# Shaping an antibody against a streptococcal mobile element protein

The target is a mobile element protein from Streptococcus mitis, possibly a single domain of it. Its site spans helices, strands and a loop, and the binder is an antibody Fv.

Target sequence: MLDRFHIVQHMSRAMSCVRVQIMNQFHRKSHEYKAIKRYWKLIQQDSRKLSDKRFYRPTFRMHLANKEILDKLLSYSEDLKHHYHLYDSCFFTFRIRNRINFSGSLRTI

Starting heavy and light chains: VH: QVQLVQSGAEVKKPGASVKVSCKASGYIFTDSVIHWVRQAPGQRLEWMGWIDVKNGQTRYSQKFQDRVTITRDTSTTTAYMELSSLRSEDTAVYYCALESLEDDVGGLAIWGQGTMVTVSS VL: DIVMTQSPDSLAVSLGERATINCKSSQSLLEPDTDKNYLAWYQQKPGQPPNLLIYWASSRYSGVPDRFSGSGSGTDFTLTISSLQAEDVAVYYCHQSVSAEQTFGGGTKVEIK

Predicted structure:
Amino acid sequence: MLDRFHIVQHMSRAMSCVRVQIMNQFHRKSHEYKAIKRYWKLIQQDSRKLSDKRFYRPTFRMHLANKEILDKLLSYSEDLKHHYHLYDSCFFTFRIRNRINFSGSLRTI
Amino acid sequence: QVQLVQSGAEVKKPGASVKVSCKASGYIFTDSVIHWVRQAPGQRLEWMGWIDVKNGQTRYSQKFQDRVTITRDTSTTTAYMELSSLRSEDTAVYYCALESLEDDVGGLAIWGQGTMVTVSS
Amino acid sequence: DIVMTQSPDSLAVSLGERATINCKSSQSLLEPDTDKNYLAWYQQKPGQPPNLLIYWASSRYSGVPDRFSGSGSGTDFTLTISSLQAEDVAVYYCHQSVSAEQTFGGGTKVEIK
Repeated sequence: MLDRFHIVQHMSRAMSCVRVQIMNQFHRKSHEYKAIKRYWKLIQQDSRKLSDKRFYRPTFRMHLANKEILDKLLSYSEDLKHHYHLYDSCFFTFRIRNRINFSGSLRTI
Repeated sequence: QVQLVQSGAEVKKPGASVKVSCKASGYIFTDSVIHWVRQAPGQRLEWMGWIDVKNGQTRYSQKFQDRVTITRDTSTTTAYMELSSLRSEDTAVYYCALESLEDDVGGLAIWGQGTMVTVSS
Repeated sequence: DIVMTQSPDSLAVSLGERATINCKSSQSLLEPDTDKNYLAWYQQKPGQPPNLLIYWASSRYSGVPDRFSGSGSGTDFTLTISSLQAEDVAVYYCHQSVSAEQTFGGGTKVEIK
């Protein structure tokens, strides 16, 4: 049986592979490719831990928070959005199990 | 070959306006972001602003925001910088510069030859 | 505004010797949550426009000789000319584009001793 730490590592590796596969569907000179490559860490984080503090982002030429950047990245590909939501929902499942010792699973969604 | 060619030197009186042109060639003009940078004699380089040629979006330095207008004409592949209400301290060489067109390269890769603008009574 | 401070203002270096130019910014030039420092180095000779040497702190632009190298991150950056040549006599400027208001350093004049 994998402990919680090892499960999170496996999830992160899988999400990284999906991200790279989807990124490579874009032309290497495209904005989408560049943005996904530079901001890869946001796609591998729990959405609830992302800051809402805005900074100027030269990559986008806009003032954006990490939450807004993630939304932009996910808007580039419905496939990326779908896989990220599955990935992100796993963090919610582990959070509930840790807080209330919940035996039920939300994995069926 | 990528090239930026600017209009010729200008002499202006205080209070007038100047419009400097920057003709681009050798690449797809709408792929570019063009900056304007000036340099007074013996002074540092001073950033004035940029234009995204594709959508016409501009960003201006706060110092020049009330007096500078940057435009482009895609049919002639030309960018323009207009500076109004000229003063003697606006005497400088004005450069247009092109952001690198390569995806893994930054910085202002290609520069125009510069346009001397002299403001004197 | 991010203030860019270069040192020294000028330096004289013997042919074939190392020239070191420093640039310090008042704020970090790292785009948050990326590994990109938006710091560039330009060379300017009298009567000429600037020429791009280094972008993103340490990446050498195409056609720039190997003797030019950039290093540093955050607020402290260095341009090094490993073996000064006669054609390297110029003024060198650092430039930041991490903020919406872009700024240049005051320049460093490099001369032959």

Numbering runs sequentially along each chain. All structures and binding changes here are computed, not measured. Each round alters the parent, the best design so far.

## Round 1: heavy-chain D52L, light-chain A100P

Heavy-chain D52 has no steady contact, while light-chain A100 rests against target Y56. How should this variant rank against its parent?

Prediction: Above it, so both swaps carry forward. L52 joins heavy-chain V33 and W50 against target R61, and P100 keeps the Y56 contact, though light-chain D33 loses a hydrogen bond to target N66. Extra nonpolar packing around the arginine may help, but neither swap is tested alone.

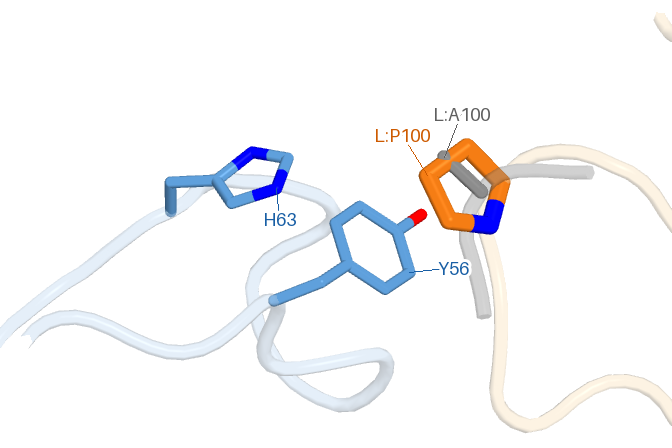
Light-chain A100P near target Y56 and H63, with the old side chain gray, the new one orange and target residues blue. Dashes in these pictures mark polar contacts in a single prediction; the discussion ignores those that don't recur across predictions.

## Round 2: light-chain D33G and V98F

D33 lies against target Y39 and forms a salt bridge with R57; V98 grazes target Y56 and P58. Do these swaps diminish binding?

Prediction: Yes, greatly, and the parent stays. F98 meets target P58, but G33 only brushes the target, and light-chain P32 loses its hold on target F55 and R57. Removing the charge pair is a plausible cause.

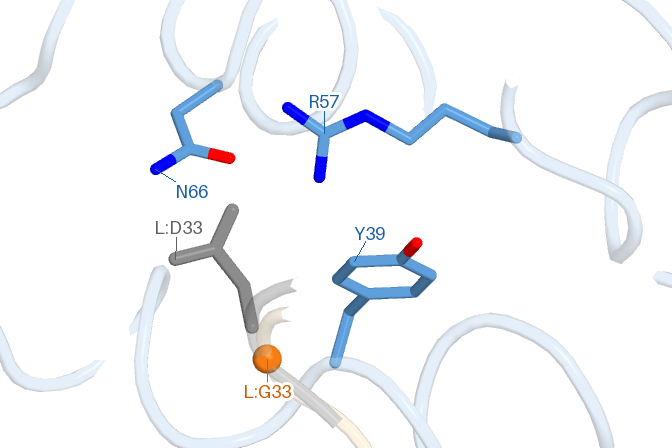
Light-chain D33G near target Y39, R57 and N66.

## Round 3: heavy-chain G56D, light-chain P32E

G56 has no steady contact. P32 touches target F55 and bonds through its backbone to Y39 and R57. Determine whether binding rises.

Prediction: It rises, and both swaps are kept. D56 makes no lasting contact, and E32 only skims target K41. However, light-chain E31 trades contacts with target P58 and T59 for a salt bridge to R57, light-chain D33 regains target N66, and heavy-chain D104 reaches target K37. Removing proline may let the loop settle differently, and added acids may suit this basic surface.

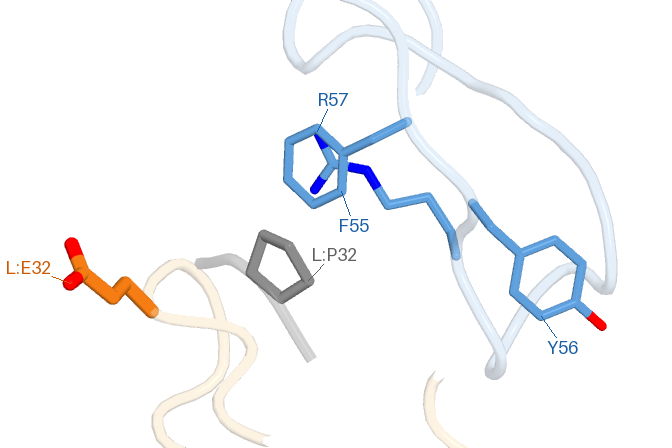
Light-chain P32E near target F55, Y56 and R57.

## Round 4: heavy-chain L101D, light-chain V98I

L101 lightly touches target K29, as V98 does target Y56 and P58. Where should this variant rank?

Prediction: About level with the parent, which stays. D101 forms a salt bridge with K29, while I98 remains peripheral. An exposed charge pair may barely repay the cost of shedding water.

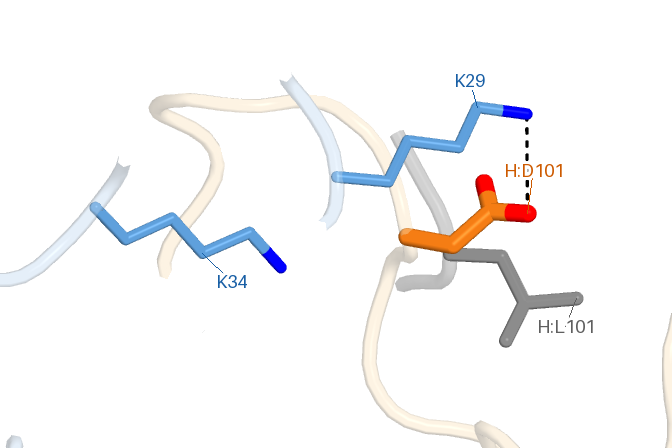
Heavy-chain L101D near target K29 and K34.

## Round 5: heavy-chain D104L, light-chain Y38W

D104 pairs with target K37 and R38, and light-chain Y38 sits against target P58. Is binding diminished?

Prediction: Yes, so neither swap is kept. W38 still meets P58, but L104 has no stable partner. The lost salt bridges are a likely explanation, although the larger ring could also contribute.

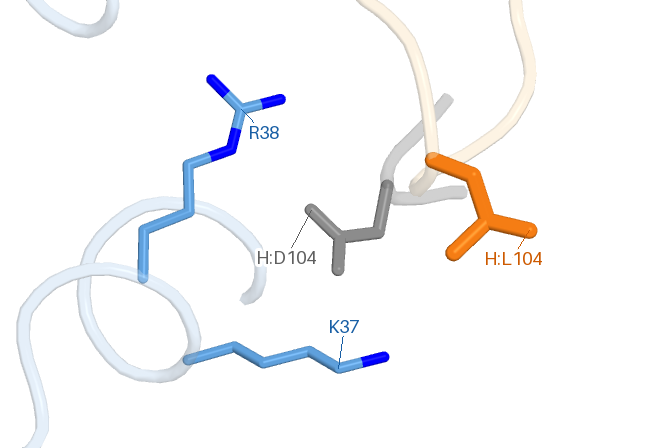
Heavy-chain D104L near target K37 and R38.

## Round 6: light-chain E31R and Y38L

E31 hydrogen-bonds to target Y39 and pairs with R57; light-chain Y38 contacts target P58. Determine whether binding rises.

Prediction: No, it falls sharply, and the parent stays. No reliable binding arrangement emerges. Arginine would put like charge beside target R57, and leucine removes an aromatic face from the proline, so either could be responsible.

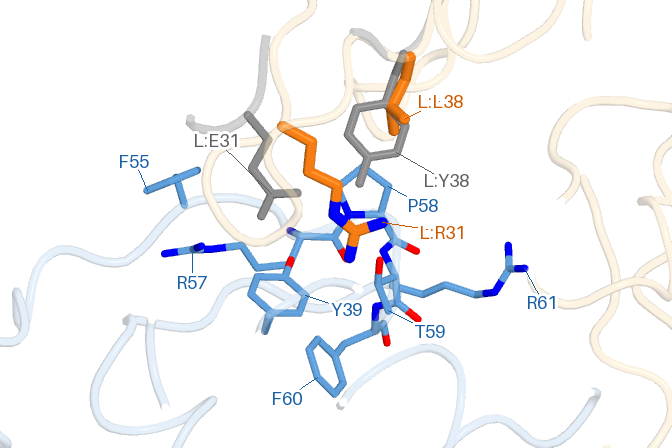
Light-chain E31R and Y38L, laid onto the parent's pose near target Y39, R57 and P58.

## Round 7: heavy-chain D103F, light-chain D33E

D103 touches target K29 and pairs with R28. D33 engages target Y39, R57 and N66. How should the variant rank?

Prediction: Above the parent, which it replaces. E33 keeps all three partners and adds packing against N66, perhaps through its longer reach. F103 gives up the R28 salt bridge and only grazes target R38. Nearby, heavy-chain L101 and E102 gain backbone hydrogen bonds to target K34 and R38, while heavy-chain D104 leaves target K37. Either loop could account for the gain.

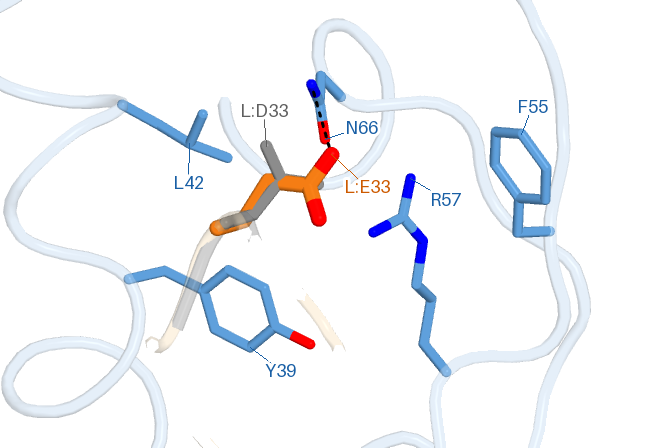
Light-chain D33E near target Y39, R57 and N66.

## Round 8: heavy-chain E99F, light-chain T34R

E99 forms a salt bridge with target R61, and T34 nestles against target R38 and Y39. Do these swaps weaken binding?

Prediction: Yes, severely, so both are dropped. The variant cannot be placed on the target with confidence. Phenylalanine leaves R61 without its acidic partner, and arginine may crowd or repel target R38.

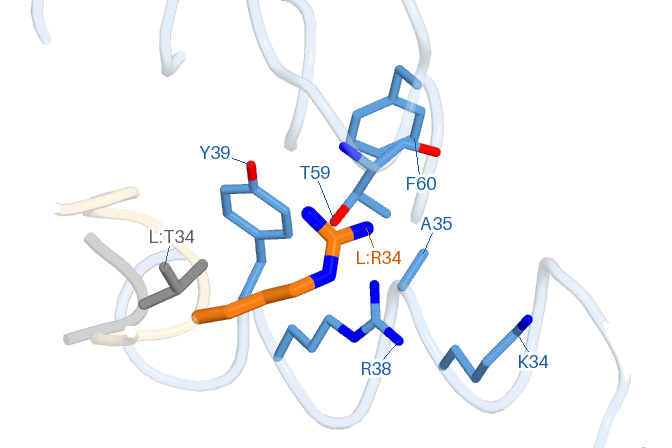
Light-chain T34R, laid onto the parent's pose near target R38 and Y39.

## Round 9: light-chain E31D and S99I

E31 holds target Y39 and R57, while S99 just brushes target Y56. Determine whether binding rises.

Prediction: No, it drops steeply, with no dependable pose, and the parent stays. Aspartate keeps the charge but may be too short to reach both partners. The bulkier I99 could also be at fault.

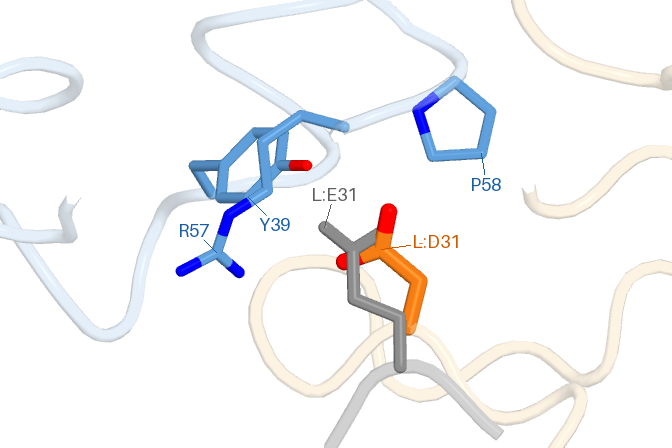
Light-chain E31D, laid onto the parent's pose near target Y39, R57 and P58.

## Round 10: heavy-chain E102Q, light-chain T34P

E102 pairs with target K29 and bonds through its backbone to R38. T34 lies against target R38 and Y39. Where should this variant rank?

Prediction: Far below the parent, which stays. P34 keeps both neighbors, but Q102 disengages and heavy-chain D104 loses its salt bridge to target K34. Light-chain E33 shifts from target Y39 toward K41 and L42. Lost charge and a proline-constrained backbone may together unsettle both loops.

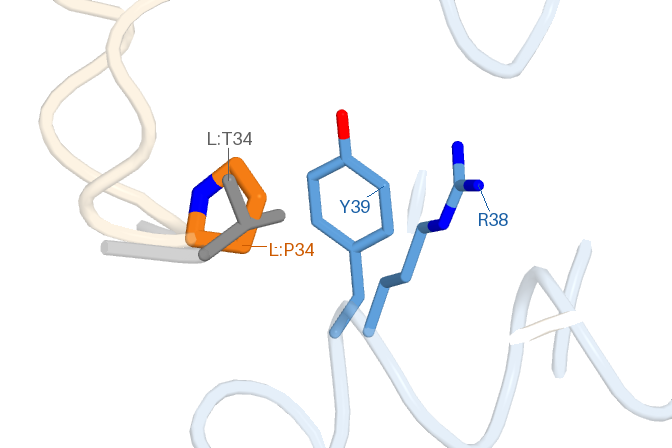
Light-chain T34P near target R38 and Y39.

## Round 11: light-chain E31Q and Y38I

In the parent, E31 engages target Y39 and R57, and light-chain Y38 rests on target P58. Is binding diminished?

Prediction: Yes, greatly, and the swaps are discarded. The pose becomes uncertain. Glutamine matches glutamate's length but cannot form a salt bridge, suggesting that charge matters, though losing the tyrosine ring clouds the comparison.

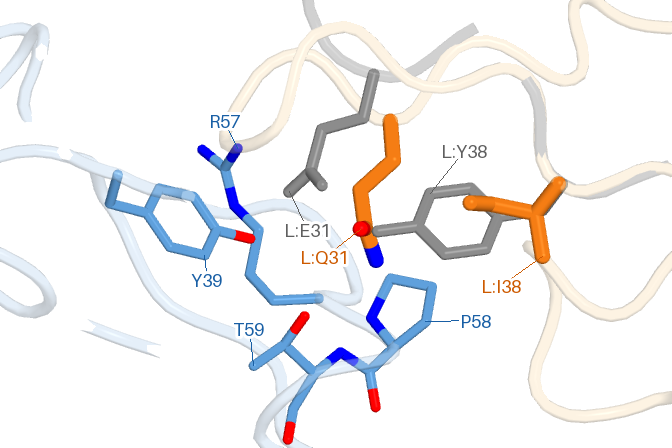
Light-chain E31Q and Y38I, laid onto the parent's pose near target Y39, R57 and P58.

## Round 12: heavy-chain E102Y and D104N

E102 forms a salt bridge with target K29, and D104 with target K34 and R38. Determine whether binding rises.

Prediction: No, it falls, so the parent stays. Y102 lies against K29 and bonds through its backbone to K34, while N104 hydrogen-bonds to R38. Heavy-chain V33 and L52 lose target R61. Neutral contacts seem to be poor substitutes for these charge pairs.

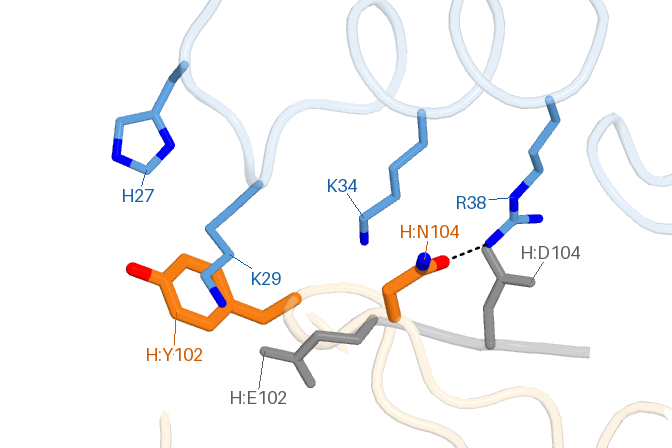
Heavy-chain E102Y and D104N near target K29, K34 and R38, with the parent laid onto the new pose.

## Round 13: heavy-chain G106W, light-chain T34A

G106 has no steady contact, while T34 touches target R38 and Y39. How should the variant rank?

Prediction: Below the parent, which stays. W106 reaches target R38, P58 and T59, but heavy-chain L101 and E102 lose their backbone bonds to the target. A34 retains only target Y39. The large ring may gain surface at the expense of its loop's fit.

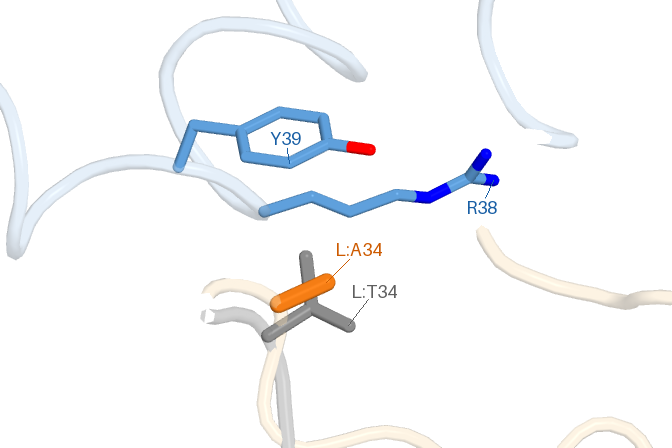
Light-chain T34A near target R38 and Y39.

## Round 14: light-chain E31Q and T34F

E31 binds target Y39 and R57, with T34 close by against target R38 and Y39. Do these swaps diminish binding?

Prediction: Yes, drastically, and neither is kept. No convincing pose is found. Glutamine again removes the charge facing R57, and phenylalanine may be too large for threonine's niche.

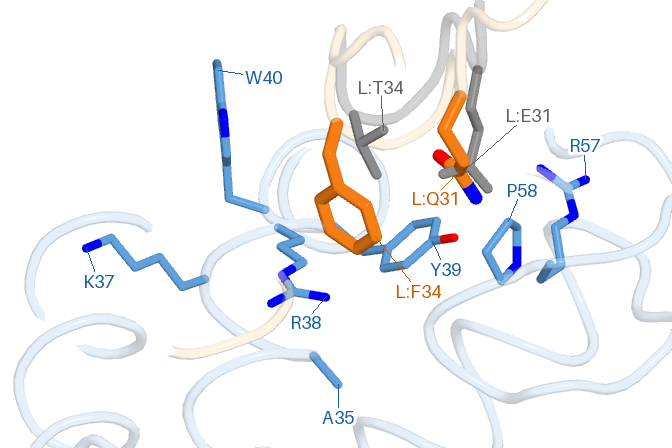
Light-chain E31Q and T34F, laid onto the parent's pose near target R38, Y39 and R57.

## The resulting design

The best design comes from round 7 and carries heavy-chain D52L, G56D and D103F with light-chain P32E, D33E and A100P. It has a confidently modelled interface and is predicted to bind far better than the start.

Its sequence: VH: QVQLVQSGAEVKKPGASVKVSCKASGYIFTDSVIHWVRQAPGQRLEWMGWILVKNDQTRYSQKFQDRVTITRDTSTTTAYMELSSLRSEDTAVYYCALESLEFDVGGLAIWGQGTMVTVSS VL: DIVMTQSPDSLAVSLGERATINCKSSQSLLEEETDKNYLAWYQQKPGQPPNLLIYWASSRYSGVPDRFSGSGSGTDFTLTISSLQAEDVAVYYCHQSVSPEQTFGGGTKVEIK

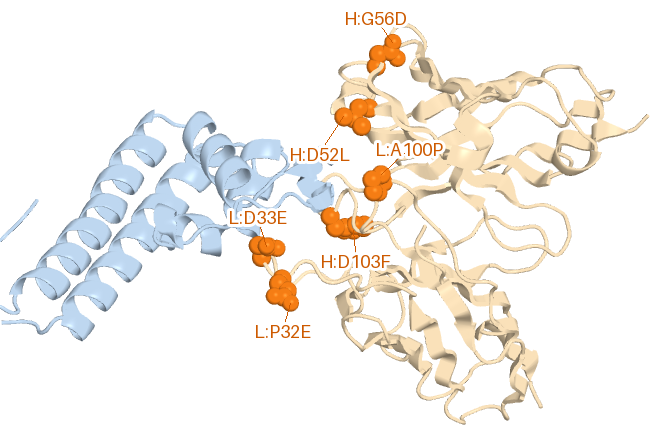
The whole final complex, with the target pale blue, the binder pale orange and side chains that differ from the start as orange spheres.

## What this target wants

The predictions favor acids placed against the target's arginines and lysines. Light-chain E31 and E33 share target R57 and Y39, and light-chain D35 pairs with target K41. Heavy-chain E99 meets target R61, E102 meets target K29, and D104 meets target K34 and R38.

Close packing completes the modelled fit: heavy-chain V33, W50 and L52 around target R61, light-chain P100 on target Y56, light-chain Y38 on target P58, and compact light-chain T34 against target R38 and Y39.

The predictions disfavor neutralizing the paired acids, shortening or reversing the charge of light-chain E31, replacing light-chain T34 or Y38, and adding bulk at heavy-chain G106. Because swaps come in pairs, these preferences are inferences, best supported where several variants agree. An extra salt bridge or a broader contact does not by itself ensure better predicted binding.